Substitutions in an antibody Fv modelled against a bacterial FeoA-like domain

The target was a bacterial ferrous iron transporter FeoA-like domain-containing protein: MKLNELGKGETAMIDAFHLPFEIERRLLALGMTPGTTVDVVDRKGKGVMIVTVRGTRFAMGYNLTRNVDVTREVYHG

The starting antibody Fv was: VH: EVQLVQSGGGLVKPGGSLRLSCAASGITFSGYSASWVRQAPGKGLEWVSVIYFIGSPKYADSVKGRFTISRDNSKNTLYLQMNSLRAEDTAVYYCARGPEGLFGILVFDYWGQGTLVTVSS VL: DIQMTQSPSSLSASVGDRVTITCRASQSIYYDLNWYQQKPGKAPKLLIYAAYILQSGVPSRFSGSGSETEFTLTISSLHPDDFATYYCQQSDFLTPWTFGQGTKVEIK

This is the structural model for those sequences.
């Protein structure tokens, strides 16, 4: 599933990026790597998602978040 | 108080060079992307160049190979080196910066006052 | 490159009027569109980003709508301070970032 499909309060692991190399490098340098957990803190309108990665908050645009593959975390009931 | 204070414009002959400066106070360029945007007299806005926190600078096709964007984080200052200037480069040049931590959307929420560059024989 | 076309190029309106300005993109830009206001001799001022989000300090009479290729800036009740030129800007993460040609709002 894509990062932008997550709702407020959801947690997922980053699987892959489908972004131009230079954009991916900037995200990787900020600690957004495959295998890293992302927590959705909030959403602003339809076009901005606020997340936490490694304890740091980021605001991300829609076209960016639609190109990041994630796996929603599953917990035991 | 946030200010982007520009300097370095003026009149120059075709083929000449100028360096524009944009000094920030109340906000920083370090850790952000920053851009130059120009406006020819009586015309609309045109993006010119961006420097990222991380990554290679980018340029509009009309200025590639002639203009170089740079910054000096110790002076909190953005620069545009303009070489091989042409009449069509005549414009007011604005420096601009977006908010911290916003990725994948280029937003210009802080602007300098503008610096006029006139390229004339 | 993504081309942005604004409509109308200019309009005349009275204080209190509802004003709408349209911006069309040559391909889908999803929600990645900003609106700016510019007065003569001044730098542009950000009004709206991500199609819908009102910038801090901007009056609530300004609103944005649309997605994909067609976007609208609305001023619900025009004020004397709103006579200016308005620009849309596509803000995808890839360069170049392009502006519409502008819409001048003049007093009738």
């Amino acid at each position: 599933m894509k990062l932008n499909e997550l709702g407020k309060g959801e947690t997922a692991m980053i699987d892959a990026f489908h972004l131009p190399f230079e954009i991916e490098r900037r995200l990787l340098a900020l600690g957004m790597t495959p295998g890293t957990t992302v927590d959705v803190v909030d959403r602003k309108g339809k076009g901005v998602m606020i997340v936490t990665v490694r304890g740091t908050r980021f605001a991300m645009g829609y076209n960016l978040t639609r190109n990041v593959d994630v796996t929603r975390e599953v917990y035991h009931g | 108080e946030v200010q982007l204070v520009q300097s370095g414009g003026g009149l120059v002959k075709p083929g000449g060079s100028l360096r524009l400066s944009c000094a920030a106070s109340g906000i920083t360029f370090s850790g952000y992307s920053a851009s130059w945007v120009r406006q020819a007299p009586g015309k609309g806005l045109e993006w010119v160049s961006v420097i990222y926190f991380i990554g290679s600078p980018k340029y509009a096709d009309s200025v590639k190979g002639r203009f170089t964007i740079s910054r000096d984080n110790s002076k909190n200052t953005l620069y545009l080196q303009m070489n091989s200037l042409r009449a069509e480069d005549t414009a007011v040049y604005y420096c601009a910066r977006g908010p911290e931590g916003l990725f994948g959307i280029l937003v210009f929420d802080y602007w300098g006052q503008g610096t006029l560059v006139t390229v004339s024989s | 490159d993504i081309q942005m076309t604004q409509s109308p190029s200019s309009l005349s309106a009275s204080v209190g009027d509802r004003v709408t300005i349209t911006c069309r993109a040559s391909q889908s830009i999803y929600y990645d569109l900003n609106w700016y206001q510019q007065k003569p001799g001044k730098a542009p001022k950000l009004l709206i980003y991500a199609a819908y989000i009102l910038q801090s300090g901007v009056p609530s009479r300004f609103s944005g709508s649309g997605s994909e290729t067609e976007f609208t800036l609305t001023i619900s009740s025009l004020h004397p301070d709103d006579f200016a030129t308005y620009y849309c800007q596509q803000s995808d993460f890839l360069t170049p970032w392009t502006f519409g040609q502008g819409t001048k709002v003049e007093i009738k």

The site comprised a helical face (Glu22, Ile23, Arg26, Ala29, Leu30), the adjacent Leu19 and Pro20, a strand from Phe58 to Gly61, a second helix (Tyr62, Asn63, Leu64, Arg66) and a turn from Lys44 to Val48. Heavy- and light-chain residues carry the prefixes H: and L: and are numbered sequentially along each chain; target residues have no prefix. Every structure and binding effect described here was computed rather than measured. Each design was compared with the parent sequence, the best obtained up to that point.

Design 1. H:Phe103→Pro in CDR-H3 was combined with L:Asp92→Tyr in CDR-L3. The phenylalanine had rested on Leu30 and Phe58 and formed backbone hydrogen bonds with Ala59 and Gly61; the aspartate had hydrogen-bonded to Asn63. Predicted binding was much weaker, and no reliable complex emerged. Proline lacks an amide hydrogen and probably disrupted the backbone pairing, although the tyrosine may have contributed.

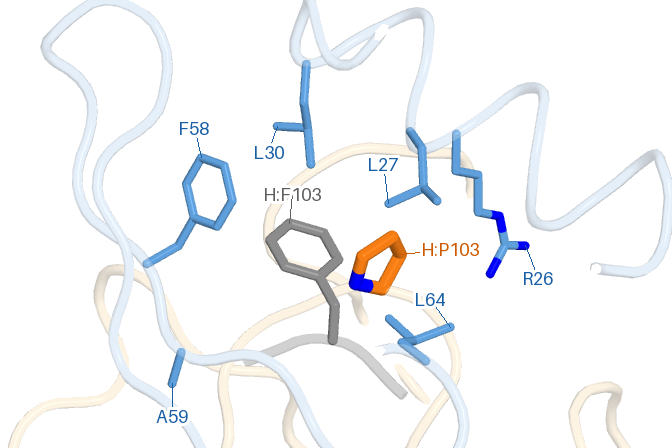
H:Phe103→Pro near Leu30, Phe58 and Ala59, with the old side chain in gray, the new one in orange and target residues in blue. Only one of the repeated predictions is pictured each time, with dashes for its possible hydrogen bonds; only those that persist from model to model count as bonds in the text.

Design 2. H:Phe53→Glu replaced a CDR-H2 residue lying against Leu30, and L:Tyr49→Ser replaced a framework residue that grazed Lys44 and Val48. The design underperformed in silico. Neither new residue held a contact, and H:Gly101 and H:Leu102 lost their hold on Ala59. A charge beside Leu30, or the missing bulk at L:49, may have unsettled CDR-H3.

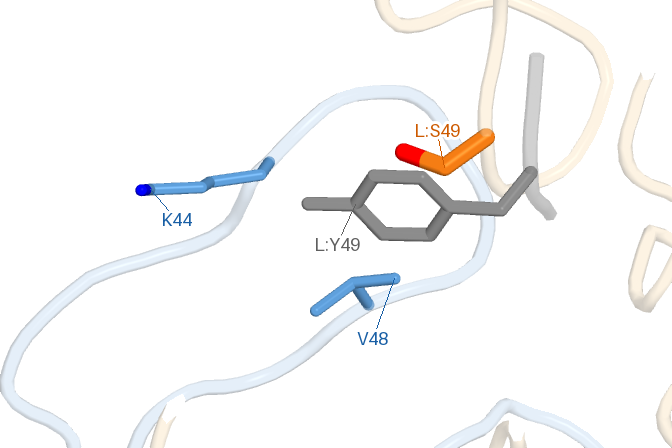
L:Tyr49→Ser beside Lys44 and Val48.

Design 3. CDR-L1 received L:Tyr30→His and L:Tyr31→Ala. L:Tyr30 had lain against Tyr62, Asn63 and Arg66, hydrogen-bonding to the last, while L:Tyr31 had covered Lys46, Gly47 and Tyr62. The pair was predicted to impair binding severely, and the Fv could not be placed with confidence. Alanine presumably could not fill the space between the turn and the helix, but the two effects were not separated.

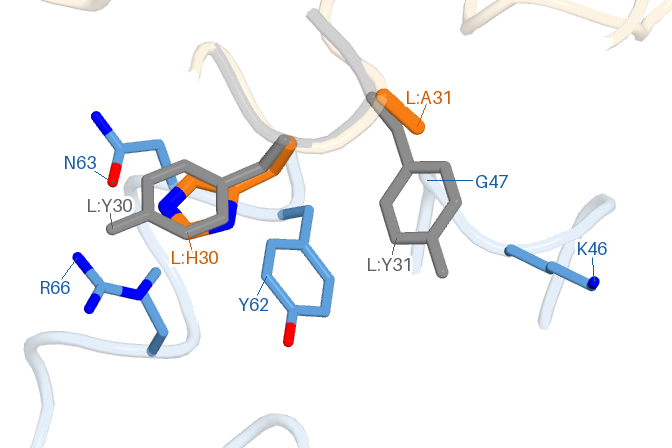
L:Tyr30→His and L:Tyr31→Ala, overlaid on the parent pose, near Lys46, Gly47, Tyr62, Asn63 and Arg66.

Design 4. The same tyrosines, which together reached from Lys46 to Arg66, were changed by L:Tyr30→Asn and L:Tyr31→His. Predicted binding was far weaker, again without a dependable pose. Histidine kept a ring at L:31, but this smaller, more polar ring may have covered Gly47 and Tyr62 poorly.

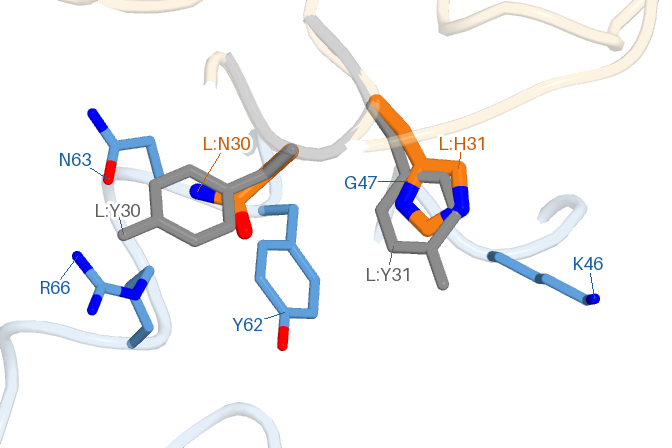
L:Tyr30→Asn and L:Tyr31→His, overlaid on the parent pose, near Lys46, Gly47, Tyr62, Asn63 and Arg66.

Design 5. L:Tyr30→Asn, at the position facing Arg66, was paired with L:Asp32→Leu, where the aspartate had only brushed Tyr62 and Asn63. These substitutions were expected to reduce affinity sharply. No convincing complex was obtained even with L:Tyr31 intact. Leucine may have been ill suited to the polar groups at the start of the target helix.

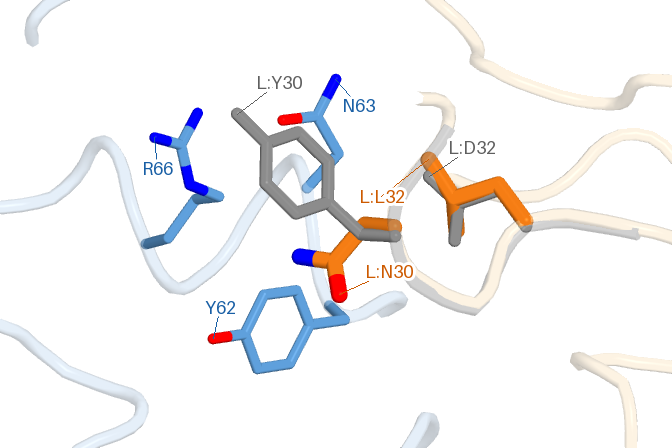
L:Tyr30→Asn and L:Asp32→Leu, overlaid on the parent pose, near Tyr62, Asn63 and Arg66.

Design 6. H:Ser33→Asp changed a CDR-H1 residue with no stable contact, and L:Tyr30→Gly removed the ring lying on Tyr62, Asn63 and Arg66. Predicted binding was stronger, and this became the parent sequence. H:Asp33 lightly touched Arg26, a complementary charge. L:Gly30 made little contact, but its neighbours gained hydrogen bonds: the L:Ile29 backbone to Asn63, and L:Asp32 to Asn63 and the Tyr62 backbone. Glycine plausibly let the loop settle closer to the helix, although either substitution could have supplied the gain.

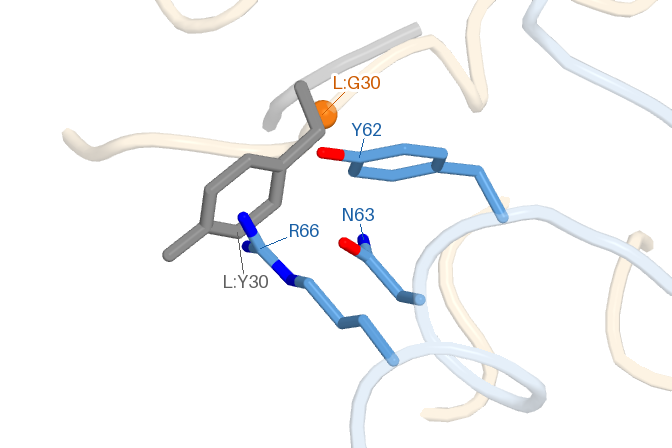
L:Tyr30→Gly beside Tyr62, Asn63 and Arg66.

Design 7. L:Ile29→Asn altered the residue whose backbone bonded to Asn63, and L:Ala50→Gln enlarged a CDR-L2 residue sitting against Gly47. The design underperformed in silico. The L:29 bond survived and glutamine reached Val48, but the hydrogen bonds from H:Phe103 to Gly61 and from L:Asp32 to Tyr62 disappeared, as did a salt bridge between framework L:Glu68 and Arg66. The longer side chain may have shifted the Fv.

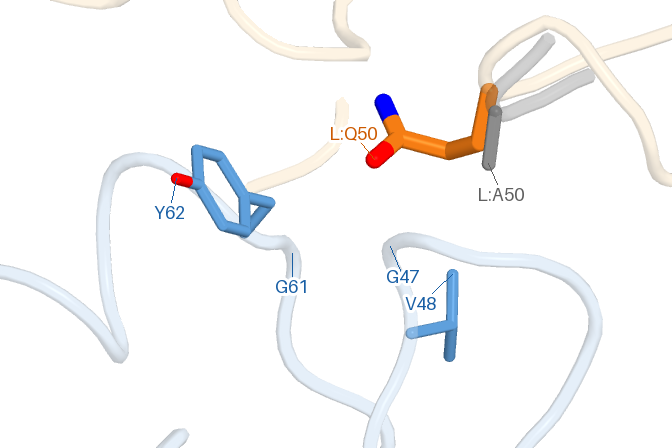
L:Ala50→Gln near Gly47, Val48, Gly61 and Tyr62.

Design 8. H:Ile54→Leu was made together with L:Phe93→Asp. The isoleucine had touched Ala29 and bonded through its backbone to Arg26; the phenylalanine had nestled among Leu19, Pro20, Ile23, Asn63 and Leu64. The combination was predicted to impair binding greatly. L:Asp93 made no lasting contact, H:Leu54 lay against Arg26 and Ala29 without the hydrogen bond, and the salt bridge from H:Lys58 to Glu22 broke. Offering a carboxylate to a largely hydrophobic patch was the likeliest cause.

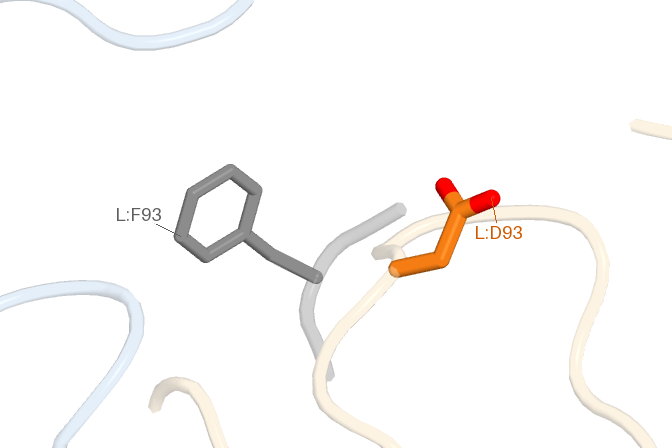
L:Phe93→Asp, with the old binder overlaid on the new pose and no target residue close enough to be drawn.

Design 9. H:Phe53→Leu and H:Phe103→Ile replaced two rings, the first now only skimming Leu30 and the second resting on Leu30 and Phe58. Predicted binding was essentially unchanged, so the parent sequence was retained. H:Leu53 had no persistent contact, whereas H:Ile103 preserved the packing and backbone bonds and also reached Met60 and Leu64. Position H:103 apparently did not require an aromatic ring.

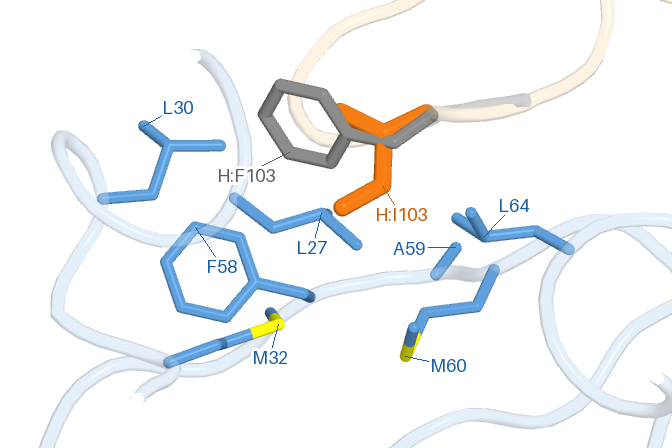
H:Phe103→Ile among Leu30, Phe58, Met60 and Leu64.

Design 10. H:Phe53→Gly removed the side chain skimming Leu30, and L:Gly30→Glu added one where contact with Tyr62, Asn63 and Arg66 had been slight. The pair was expected to reduce affinity substantially. L:Glu30 met Tyr62 and formed a salt bridge with Arg66, but L:Glu68 lost its own, and the bonds from L:Ile29 to Asn63 and L:Asp32 to Tyr62 vanished. The new ion pair seemed merely to replace an existing one; glycine may also have loosened CDR-H2.

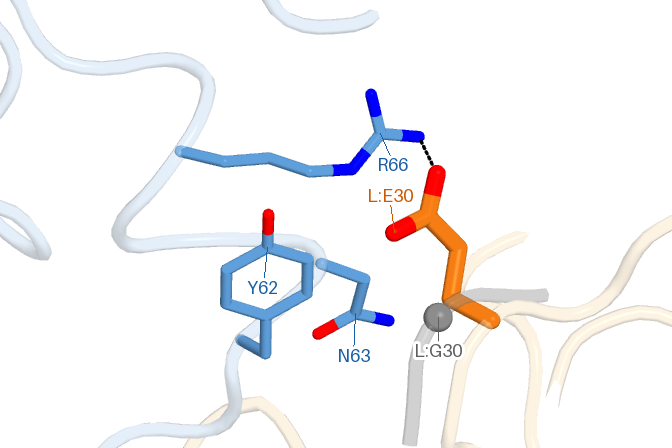
L:Gly30→Glu beside Tyr62, Asn63 and Arg66.

Design 11. L:Gly30→Asn was combined with L:Tyr49→Ser, at positions that lightly touched the Tyr62 helix and Lys44 and Val48, respectively. Predicted binding was much weaker. L:Ser49 made no stable contact. L:Asn30 hydrogen-bonded to Asn63 and Arg66, yet the same L:Ile29 and L:Asp32 bonds were lost, along with that from H:Phe103 to Gly61. As with tyrosine and glutamate, a side chain at L:30 appeared to hinder its neighbours' bonding.

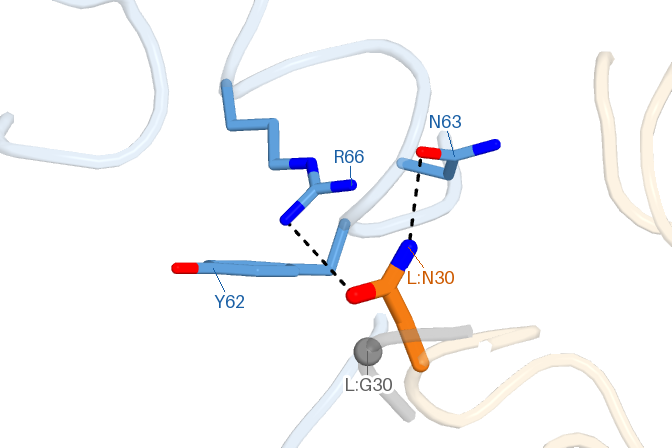
L:Gly30→Asn beside Tyr62, Asn63 and Arg66.

Design 12. H:Ile54→Val shortened the residue contacting Arg26 and Ala29, and L:Asp92→Asn neutralised a hydrogen-bonding partner of Asn63. The design performed about as well as the parent in silico and was not adopted. Valine kept the backbone bond to Arg26 and added contact with Leu30, while L:Asn92 only grazed Asn63 and the L:Glu68 salt bridge was lost. Small gains and losses may have cancelled.

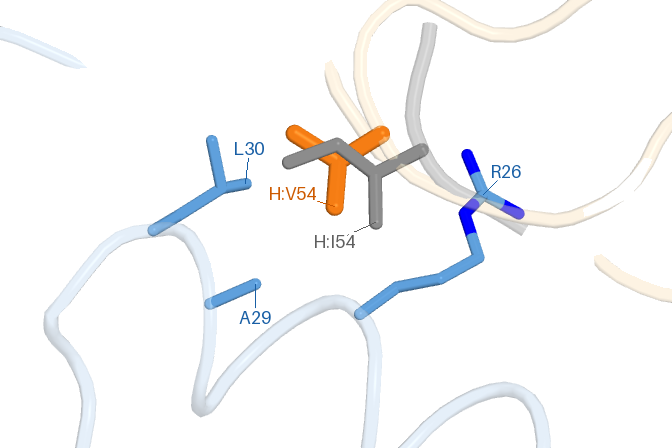
H:Ile54→Val near Arg26, Ala29 and Leu30.

Design 13. CDR-H3 received H:Phe103→Leu, at the residue on Leu30 and Phe58, and H:Ile105→Leu, at the residue against Gly61. These substitutions were predicted to improve binding, and both entered the parent sequence. The leucines kept their predecessors' contacts, including the backbone bonds to Ala59 and Gly61. Elsewhere, H:Phe53 settled onto Leu30 and L:Asp32 gained a bond to the Asn63 backbone. A subtly better fit was plausible, but neither leucine could be credited alone.

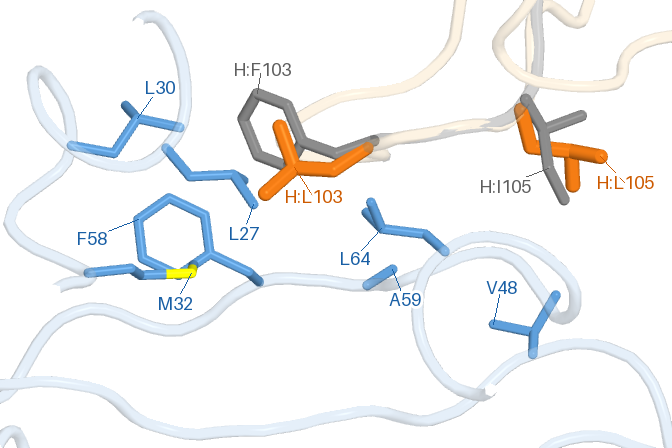
H:Phe103→Leu and H:Ile105→Leu near Leu30, Val48, Phe58 and Ala59.

Design 14. L:Ser28→Ala and L:Tyr49→Phe each removed a hydroxyl, from residues in marginal contact with Arg66 and with Lys44 and Val48, respectively. No appreciable change in affinity was predicted, and the parent sequence stood. L:Ala28 made no stable contact and L:Phe49 still brushed Val48. Both hydroxyls seemed dispensable, whereas the poorer results with serine suggested that the L:49 ring might matter.

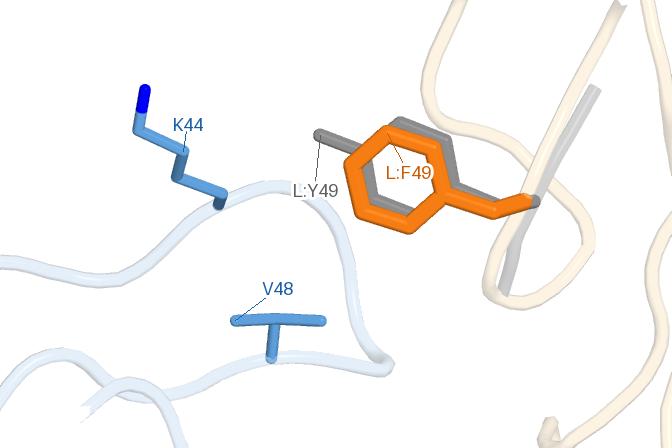
L:Tyr49→Phe beside Lys44 and Val48.

Design 15. H:Gly55→Glu changed a CDR-H2 residue at the edge of Arg26, and L:Ile53→Ser changed a CDR-L2 residue lying on Lys44 and Val48. The design underperformed by a wide margin in silico. Glutamate did not engage Arg26, H:Ile54 lost its backbone bond to that arginine, and serine scarcely reached the turn. Distortion of CDR-H2 and loss of hydrophobic cover could both have contributed.

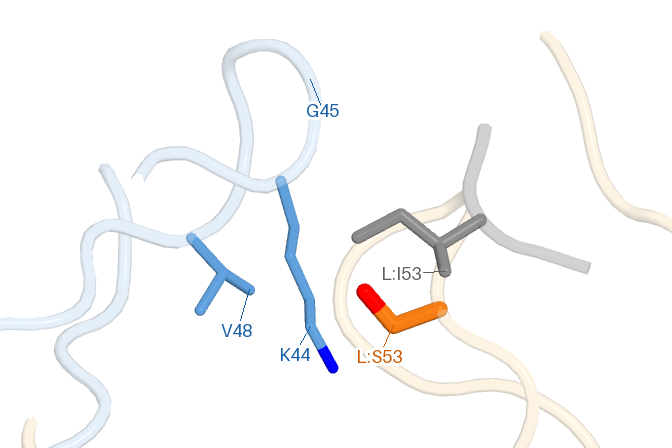
L:Ile53→Ser near Lys44, Gly45 and Val48.

Design 16. H:Gly101→Glu was paired with L:Asp92→Phe. The glycine had made a backbone hydrogen bond with Ala59, and the aspartate had bonded to Asn63. Predicted binding was weaker. H:Glu101 kept the backbone bond but gained no salt bridge. L:Phe92 touched Asn63 without hydrogen bonding, and L:Asp32 lost its bonds to the Tyr62 and Asn63 backbone. A bulky ring at L:92 may have disturbed this polar network.

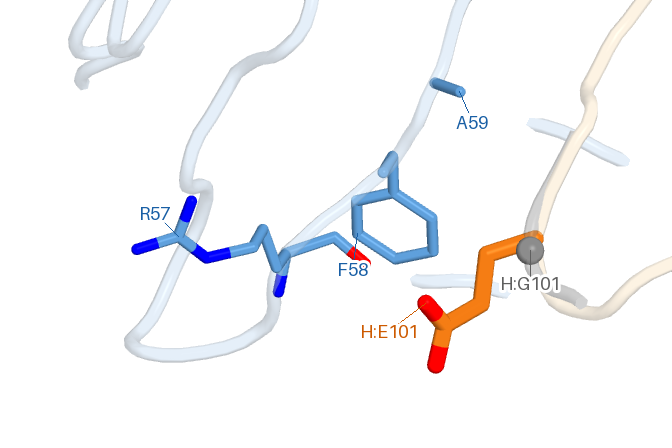
H:Gly101→Glu near Arg57, Phe58 and Ala59.

Design 17. L:Tyr31→Phe altered the ring covering Lys46, Gly47 and Tyr62, and L:Asp32→Ile replaced the carboxylate bonded to Asn63 and to the backbone of Tyr62 and Asn63. The pair was expected to reduce affinity drastically, and no trustworthy pose was found. Exposed backbone amides at the start of a helix favor an acceptor such as aspartate. Isoleucine, like leucine, offers none, though the missing tyrosine hydroxyl may also have mattered.

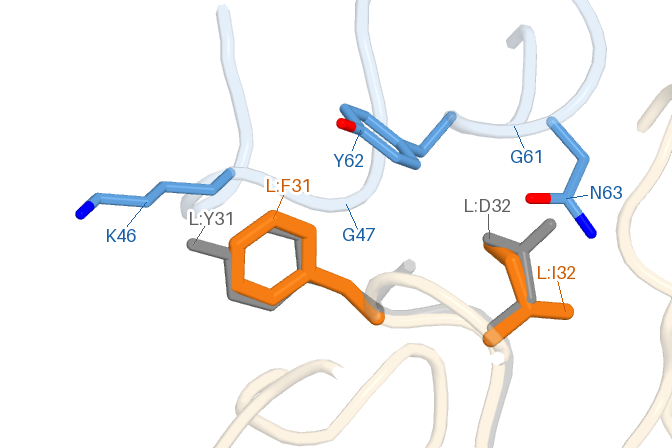
L:Tyr31→Phe and L:Asp32→Ile near Lys46, Gly47, Tyr62 and Asn63.

Design 18. H:Ser56→Glu in CDR-H2 and L:Tyr52→Asp in CDR-L2 replaced residues with no stable target contact. Predicted binding was stronger, and both were kept. L:Asp52 hydrogen-bonded to the Lys46 backbone and L:Ile53 extended onto Gly45, while L:Ala50 left Gly47. H:Glu56 made no lasting contact. The new bond, and added negative charge near the lysine-bearing turn and Arg26, offered likely explanations, although the substitutions were not tested separately.

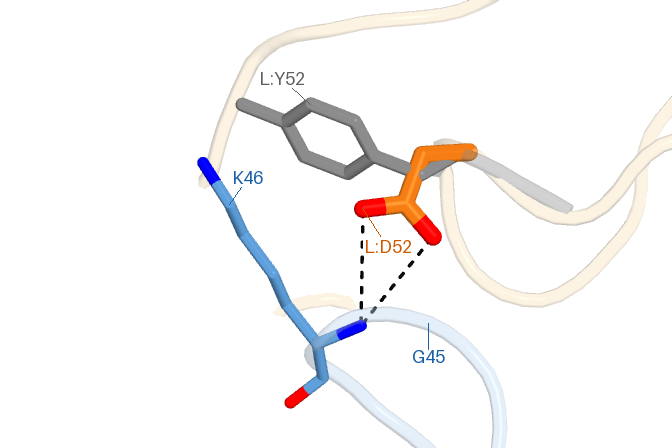
L:Tyr52→Asp beside Gly45 and Lys46.

Design 18 was the best overall, with a confidently modelled interface and much stronger predicted binding than the starting Fv. It carried H:Ser33→Asp, H:Ser56→Glu, H:Phe103→Leu, H:Ile105→Leu, L:Tyr30→Gly and L:Tyr52→Asp.

Its sequence was: VH: EVQLVQSGGGLVKPGGSLRLSCAASGITFSGYDASWVRQAPGKGLEWVSVIYFIGEPKYADSVKGRFTISRDNSKNTLYLQMNSLRAEDTAVYYCARGPEGLLGLLVFDYWGQGTLVTVSS VL: DIQMTQSPSSLSASVGDRVTITCRASQSIGYDLNWYQQKPGKAPKLLIYAADILQSGVPSRFSGSGSETEFTLTISSLHPDDFATYYCQQSDFLTPWTFGQGTKVEIK

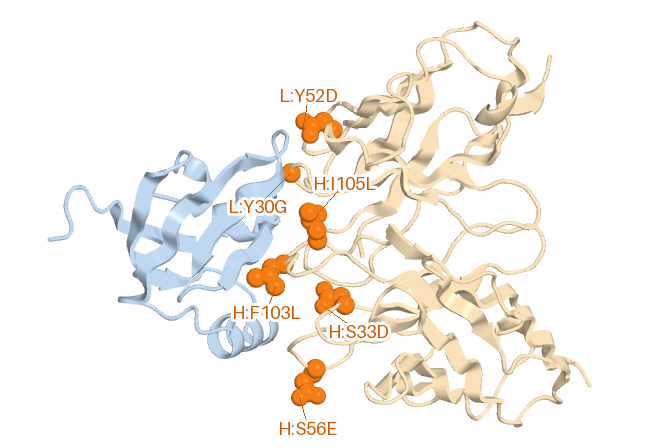
The final complex, with the target in pale blue, the binder in pale orange and side chains that differ from the start as orange spheres.

For this target, the predictions favor a CDR-H3 backbone paired with Ala59 and Gly61, with hydrophobic side chains at H:103 and H:105; leucine at both did best. They also favor nonpolar cover from H:Phe53 and H:Ile54 on Leu30, L:Phe93 on the Leu19, Pro20, Ile23 and Leu64 patch, and L:Tyr31 and L:Ile53 on the turn. Around Tyr62 and Asn63, the preferred arrangement is glycine at L:30 with small hydrogen-bonding residues at L:32 and L:92. At the rim, L:Asp52 meets the Lys46 backbone, L:Glu68 pairs with Arg66, H:Lys58 pairs with Glu22 and the H:Ile54 backbone bonds to Arg26.

Because substitutions came in pairs, individual preferences remain inferences. The predictions argue against proline at H:103, charge at L:93, hydrophobic residues at L:32, rings at L:92, serine at L:49 or L:53, and glutamate at H:55. They likewise disfavor side chains at L:30 that gain contacts at the expense of the surrounding hydrogen bonds.